The target was a YqcC family protein from Gammaproteobacteria.

Target sequence: MTSTTPDRLYIAIAAELLDIRAEMSALQLWQSEAPCEEALASHAPFCVDTLEFTQWVQFVFLVRMHKVIEQRQPLPQSCDIAPMAEEYFKQHGGAGNALINSLRRVDDLISGRADAALKRAPLSS

Starting binder sequence: QNFASRRSRRRIMEKIRERRLKRFLRLIREFFRRYPKSKSFEEFERAFLEYFRKYPVGSSLARLLYRIIRFHFRFQEYF

All structures and binding outcomes described here were predicted by computation, and none was measured.

## Step 1: F79H

Our model suggested that F79H hindered recognition of the target. F79, the binder's last residue, had rested against target R64 and V68, whereas the histidine variant could not be placed on the target with confidence. A smaller, more polar ring may have covered this patch less well. The starting design remained the current lead.

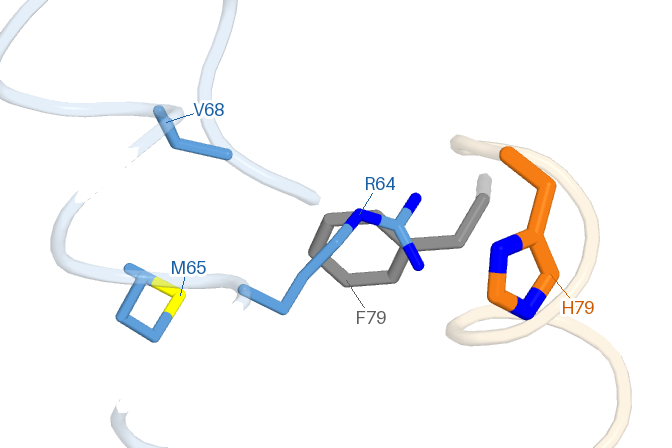
F79H beside target R64, M65 and V68, with the old side chain in gray, the new one in orange and target residues in blue. Throughout, dashed lines are the polar contacts of just the one model drawn; some don't hold up in repeat predictions, and the text doesn't count them.

## Step 2: E18R and F32L

The variant carrying E18R and F32L showed essentially no change in predicted affinity. In binder helix 1, position 18 only grazed target Q91 with either charge, and leucine kept the contacts that F32 had made with target A44 and P45. Binder R29 lost contact with target V48. A smaller hydrophobic residue appeared adequate at position 32, but neither change was kept.

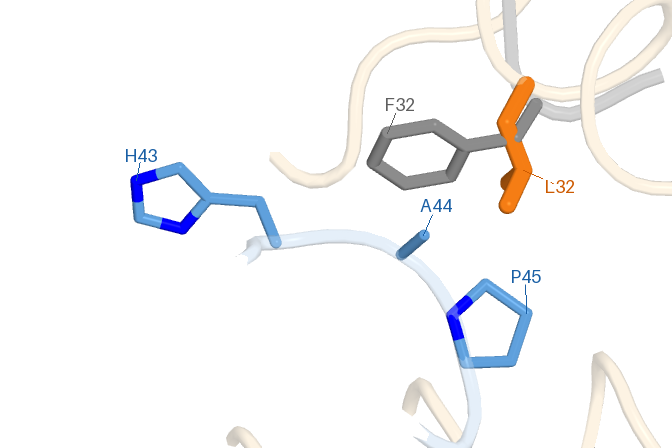
F32L with target H43, A44 and P45.

## Step 3: Q76E

With Q76E in place, predicted binding rose. The glutamine, in binder helix 3, had only brushed target H43. Glutamate, similar in size but negatively charged, formed a salt bridge with target R64, which may have helped in this background. Binder R20 lost its packing against target E87, and binder F75 lost its contact with target V60. The variant became the current lead.

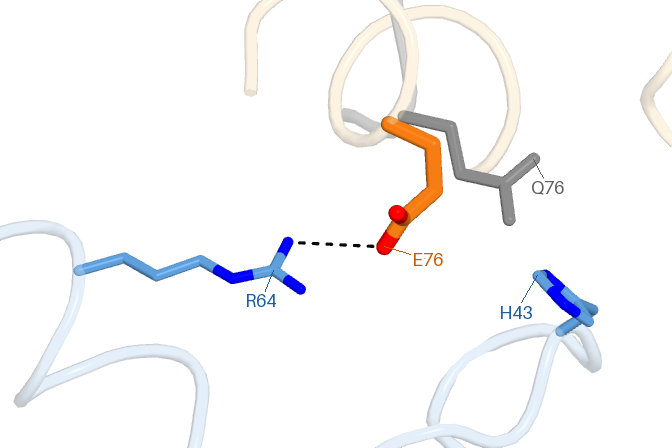
Q76E with target H43 and R64.

## Step 4: L25D and R67E

Applied to the current lead, L25D and R67E were predicted to disfavor binding strongly. L25 in helix 1 had lain against target V48, while R67 in helix 3 had formed a salt bridge with target D80 and touched P83. The variant had no reliable bound arrangement. Placing carboxylates beside a hydrophobic valine and an acidic aspartate could have been costly at either site, and their effects could not be separated. Both were discarded.

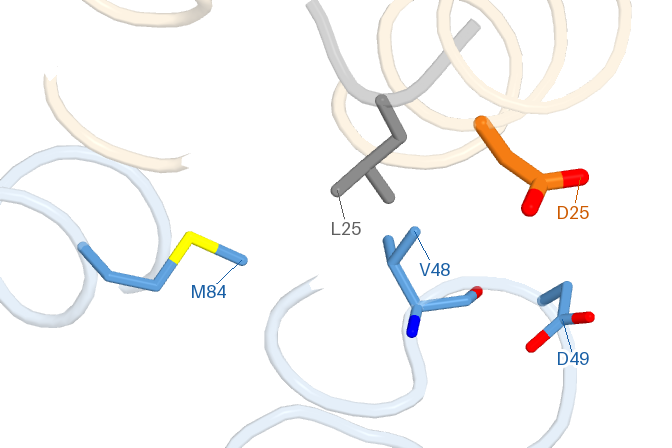
L25D with target V48, D49 and M84.

## Step 5: F71W

Binding with F71W worsened in the model. Like phenylalanine, the tryptophan in helix 3 nestled among target F46, W56, C79, D80 and I81, and it added a hydrogen bond to the backbone of target S78. Binder R67 also gained packing against target D80. However, binder R17, F24 and F75 lost contact with target Q91, E87 and W56, respectively. The larger ring may have disturbed the fit elsewhere, and F71 was retained.

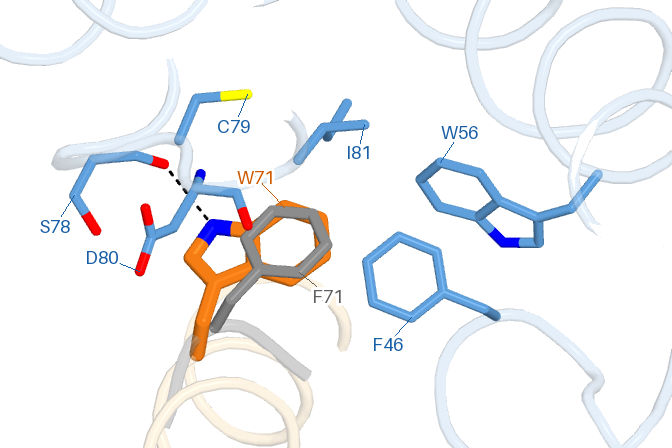
F71W with target F46, W56, S78, C79, D80 and I81.

## Step 6: F24Q and F75R

With F24Q and F75R together, interaction with the target was predicted to be heavily disfavored. F24 in helix 1 had contacted target M84 and E87, and F75 in helix 3 had sat against target W56, F61 and R64. The variant yielded no dependable complex. Both changes replaced hydrophobic surface with polar groups, and one introduced positive charge near target R64, so either could have contributed. Neither was kept.

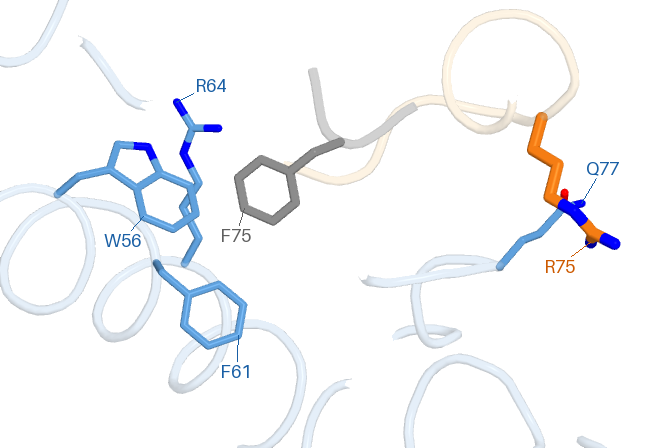
F75R with target W56, F61, R64 and Q77, shown with the variant laid onto the earlier design's pose.

## Step 7: F24L

Our model suggested that F24L enhanced recognition of the target. Leucine kept the contact with target E87 but lost the one with M84, and binder R17 no longer touched target Q91. These losses did not explain the gain. Unlike the glutamine in step 6, leucine preserved hydrophobic character, and its smaller size may have eased the fit of helix 1. This variant became the current lead.

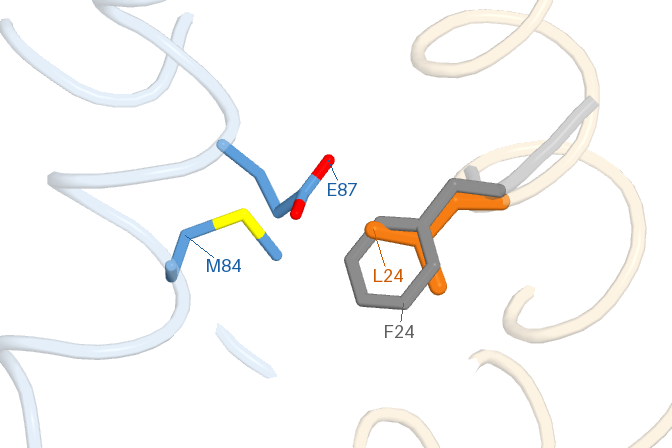
F24L with target M84 and E87.

## Step 8: R20E and R67K

Pairing R20E with R67K left predicted affinity about the same. R20 in helix 1 had formed a salt bridge with target E87 while lying near the like charge of K90; glutamate instead faced the like charge of E87. K67 gave up the salt bridge to target D80 and only skimmed D80 and P83. Binder R17 regained target Q91, and binder F32 lost target A44. Neither salt bridge seemed essential in this combination. The current lead was unchanged.

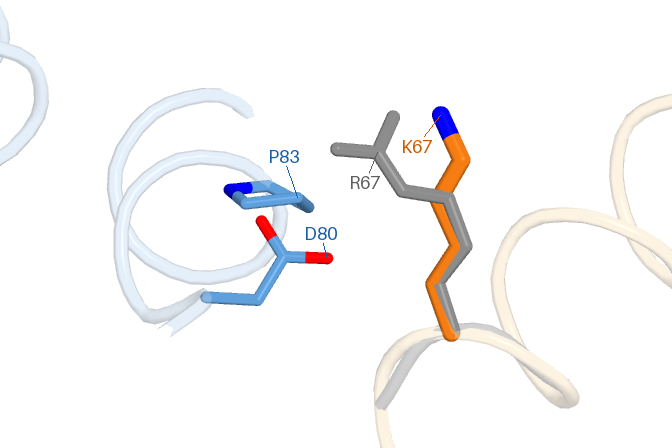
R67K with target D80 and P83.

## Step 9: R67Y and Y78E

With R67Y and Y78E in place, predicted binding fell sharply. Y67 made no lasting contact with the target. Y78, near the end of helix 3, had covered target V68, P74, L75 and P76 and donated a hydrogen bond to the P74 backbone. Glutamate instead contacted target P76 and Q77 and hydrogen-bonded to the Q77 backbone.

Binder R74 gained hydrogen bonds to target Q77 and S78, and binder F75 regained target V60, but binder F32 lost target A44 and the salt bridge from binder E76 disappeared. The new polar contacts apparently could not replace what was lost. Neither change was tested alone, and both were discarded.

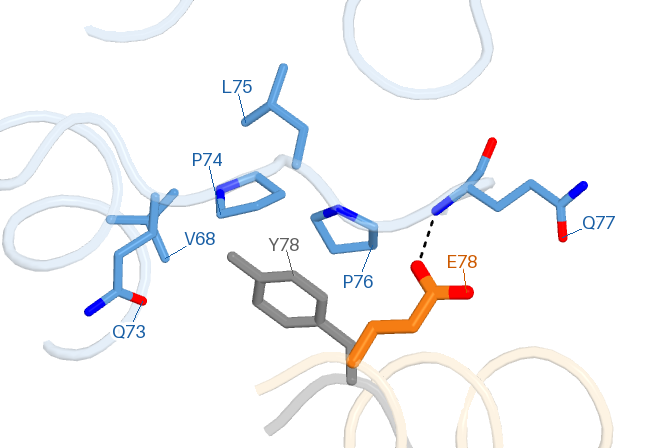
Y78E with target V68, Q73, P74, L75, P76 and Q77.

## Step 10: L21K

Applied to the current lead, L21K disfavored binding in the model. Leucine had rested against target E87 and Y88, whereas lysine formed a salt bridge with target E52. Binder R17 lost target K90, and binder R29 lost target V48 and D49, although binder R70 gained a salt bridge with target D80 and binder F75 touched target V60. This pattern suggested that helix 1 had shifted once its hydrophobic contact was removed. L21 was retained.

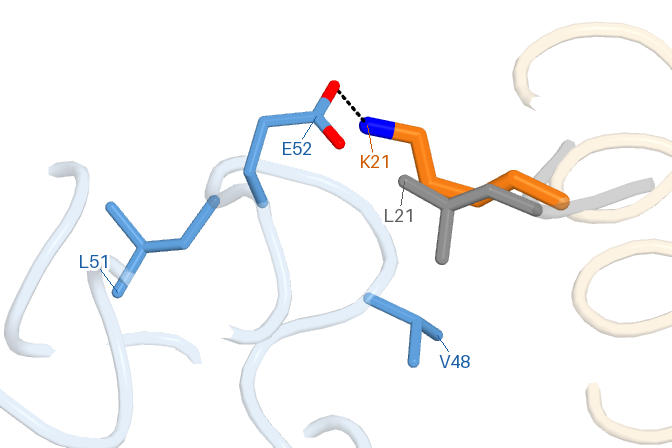
L21K with target V48, L51 and E52, shown with the old binder laid onto the new pose.

## Step 11: K37Y

Predicted binding with K37Y held about steady. Neither lysine nor tyrosine at this binder loop position made a persistent contact with the target, so the aromatic ring probably had little to bury itself against. The change was not kept.

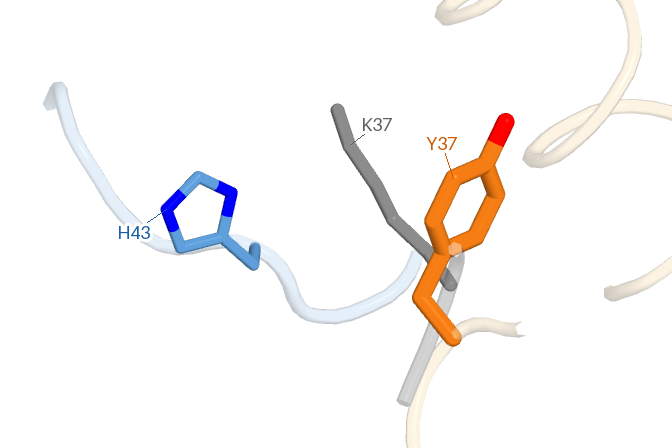
K37Y with target H43.

## Step 12: L64E

Under the L64E variant, interaction with the target was expected to be disfavored. Leucine in helix 3 had lain against target P83 and E87. Glutamate lost this packing and brought a negative charge close to E87, a likely source of repulsion. Binder K37 gained a contact with target H43, but the current lead stood.

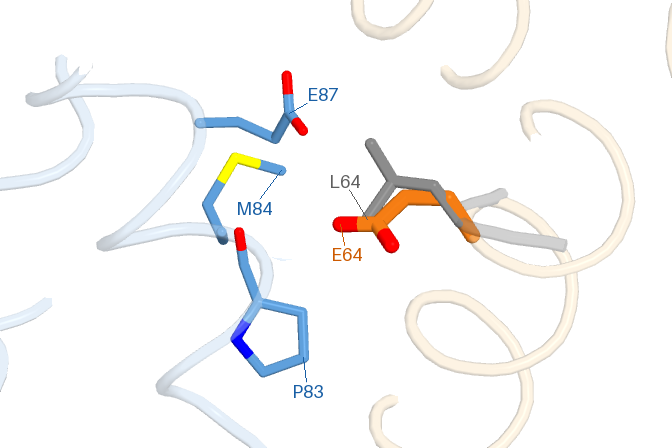
L64E with target P83, M84 and E87.

## Step 13: R17A and F52L

Our model suggested that R17A and F52L together enhanced recognition of the target. R17 in helix 1 had touched target K90, and alanine contacted both K90 and Q91. Position 52, in helix 2, had no stable target contact before or after. Binder E14 gained a contact with target Q91, and binder Y78 gained a hydrogen bond to target Q73. Removing positive charge near K90 may have helped, as may altered packing within the binder, but neither change was isolated. Both were carried into the new current lead.

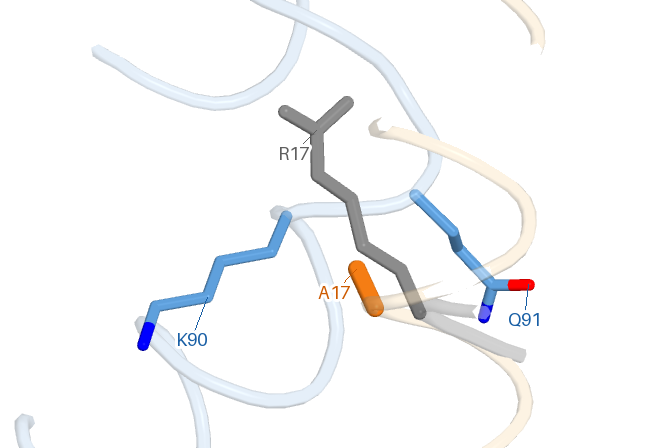
R17A with target K90 and Q91.

## Step 14: F75W

The F75W variant gave no appreciable change in computed affinity. Tryptophan preserved the contacts with target W56, F61 and R64 and extended to M65. This site appeared to have room for a larger ring, unlike the site around binder position 71, but the extra contact brought no predicted benefit. F75 was retained.

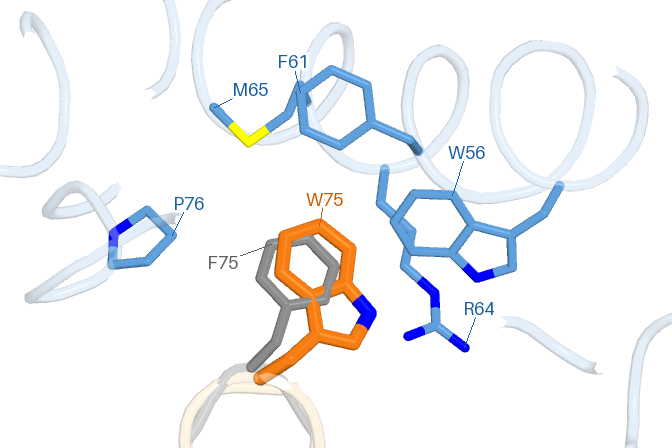
F75W with target W56, F61, R64, M65 and P76.

## Step 15: L25H

With L25H in place, predicted binding stayed level. Histidine contacted target V48 as leucine had, and binder R70 gained a salt bridge with target D80. Position 25 therefore seemed to accept a moderately polar ring, although this did not establish whether the aspartate of step 4 would have been tolerated alone. The change was not kept.

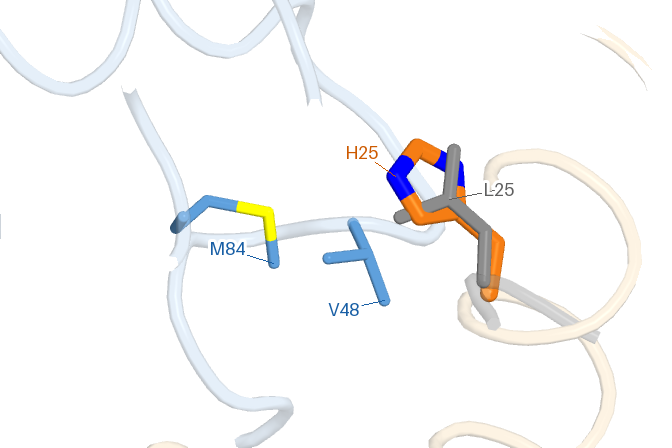
L25H with target V48 and M84.

## Step 16: E76Q

Applied to the current lead, E76Q was roughly binding-neutral in the model. The restored glutamine lost the salt bridge to target R64 and again only brushed H43. Binder F75 regained target V60, while binder Y78 lost its hydrogen bond to target Q73. Because the opposite change had helped in step 3, the value of the salt bridge appeared to depend on the surrounding sequence. E76 was retained.

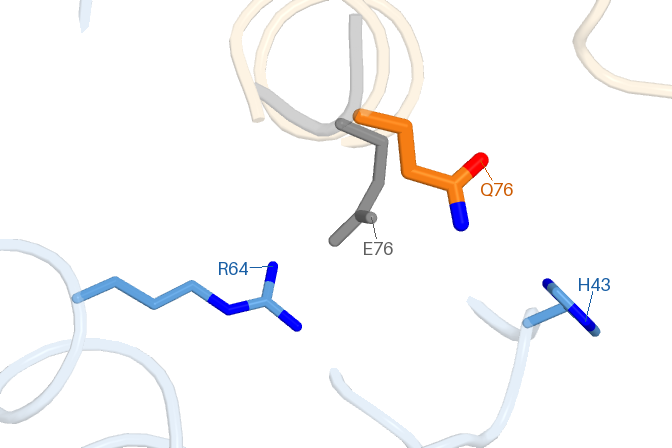
E76Q with target H43 and R64.

## Final design and target preferences

The best design overall came from step 13 and carried R17A, F24L, F52L and Q76E. It was predicted to bind far better than the starting design, and its interface was modelled with confidence.

Final binder sequence: QNFASRRSRRRIMEKIAERRLKRLLRLIREFFRRYPKSKSFEEFERAFLEYLRKYPVGSSLARLLYRIIRFHFRFEEYF

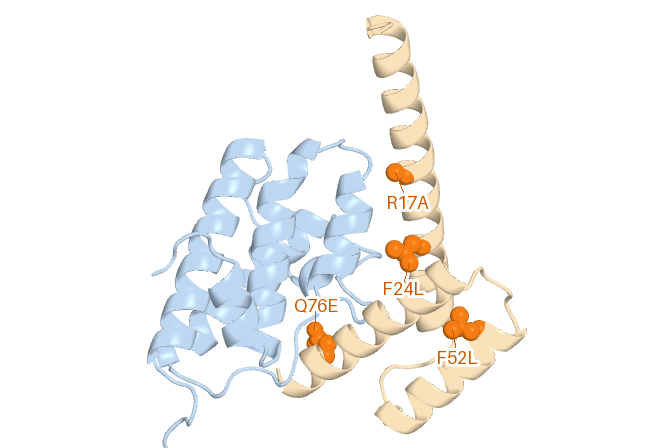
The whole final complex, with the target in pale blue, the binder in pale orange and side chains that differ from the start as orange spheres.

The predictions favored a largely hydrophobic face formed by binder helices 1 and 3. Around helix 3, they preferred phenylalanine to tryptophan at position 71, near target F46 and W56, and accepted either at 75. They also favored leucine at 64, beside target P83 and E87, and phenylalanine at 79, beside target R64 and V68. Binder Y78 covered target P74 to P76 but was changed only as part of a pair. Binder I68 and H72 contacted the target's H43 to F46 loop and were never varied.

In helix 1, the predictions favored leucine at 21 and 24, against target Y88, E87 and M84. Alanine at 17 was favored in combination with leucine at 52. Positions 25 and 32 tolerated histidine and leucine, respectively, and binder positions 18 and 37 appeared permissive.

Salt bridges seemed secondary: glutamate at 76, facing target R64, helped in only one background, and those from binder R20 and R67 could be lost together. The predictions argued against charged or polar replacements at binder positions 21, 64 and 79, against extra bulk at 71, and against the paired changes at 25 and 67, 24 and 75, and 67 and 78 that brought charge into hydrophobic contacts. New hydrogen bonds or salt bridges did not reliably make up for lost packing.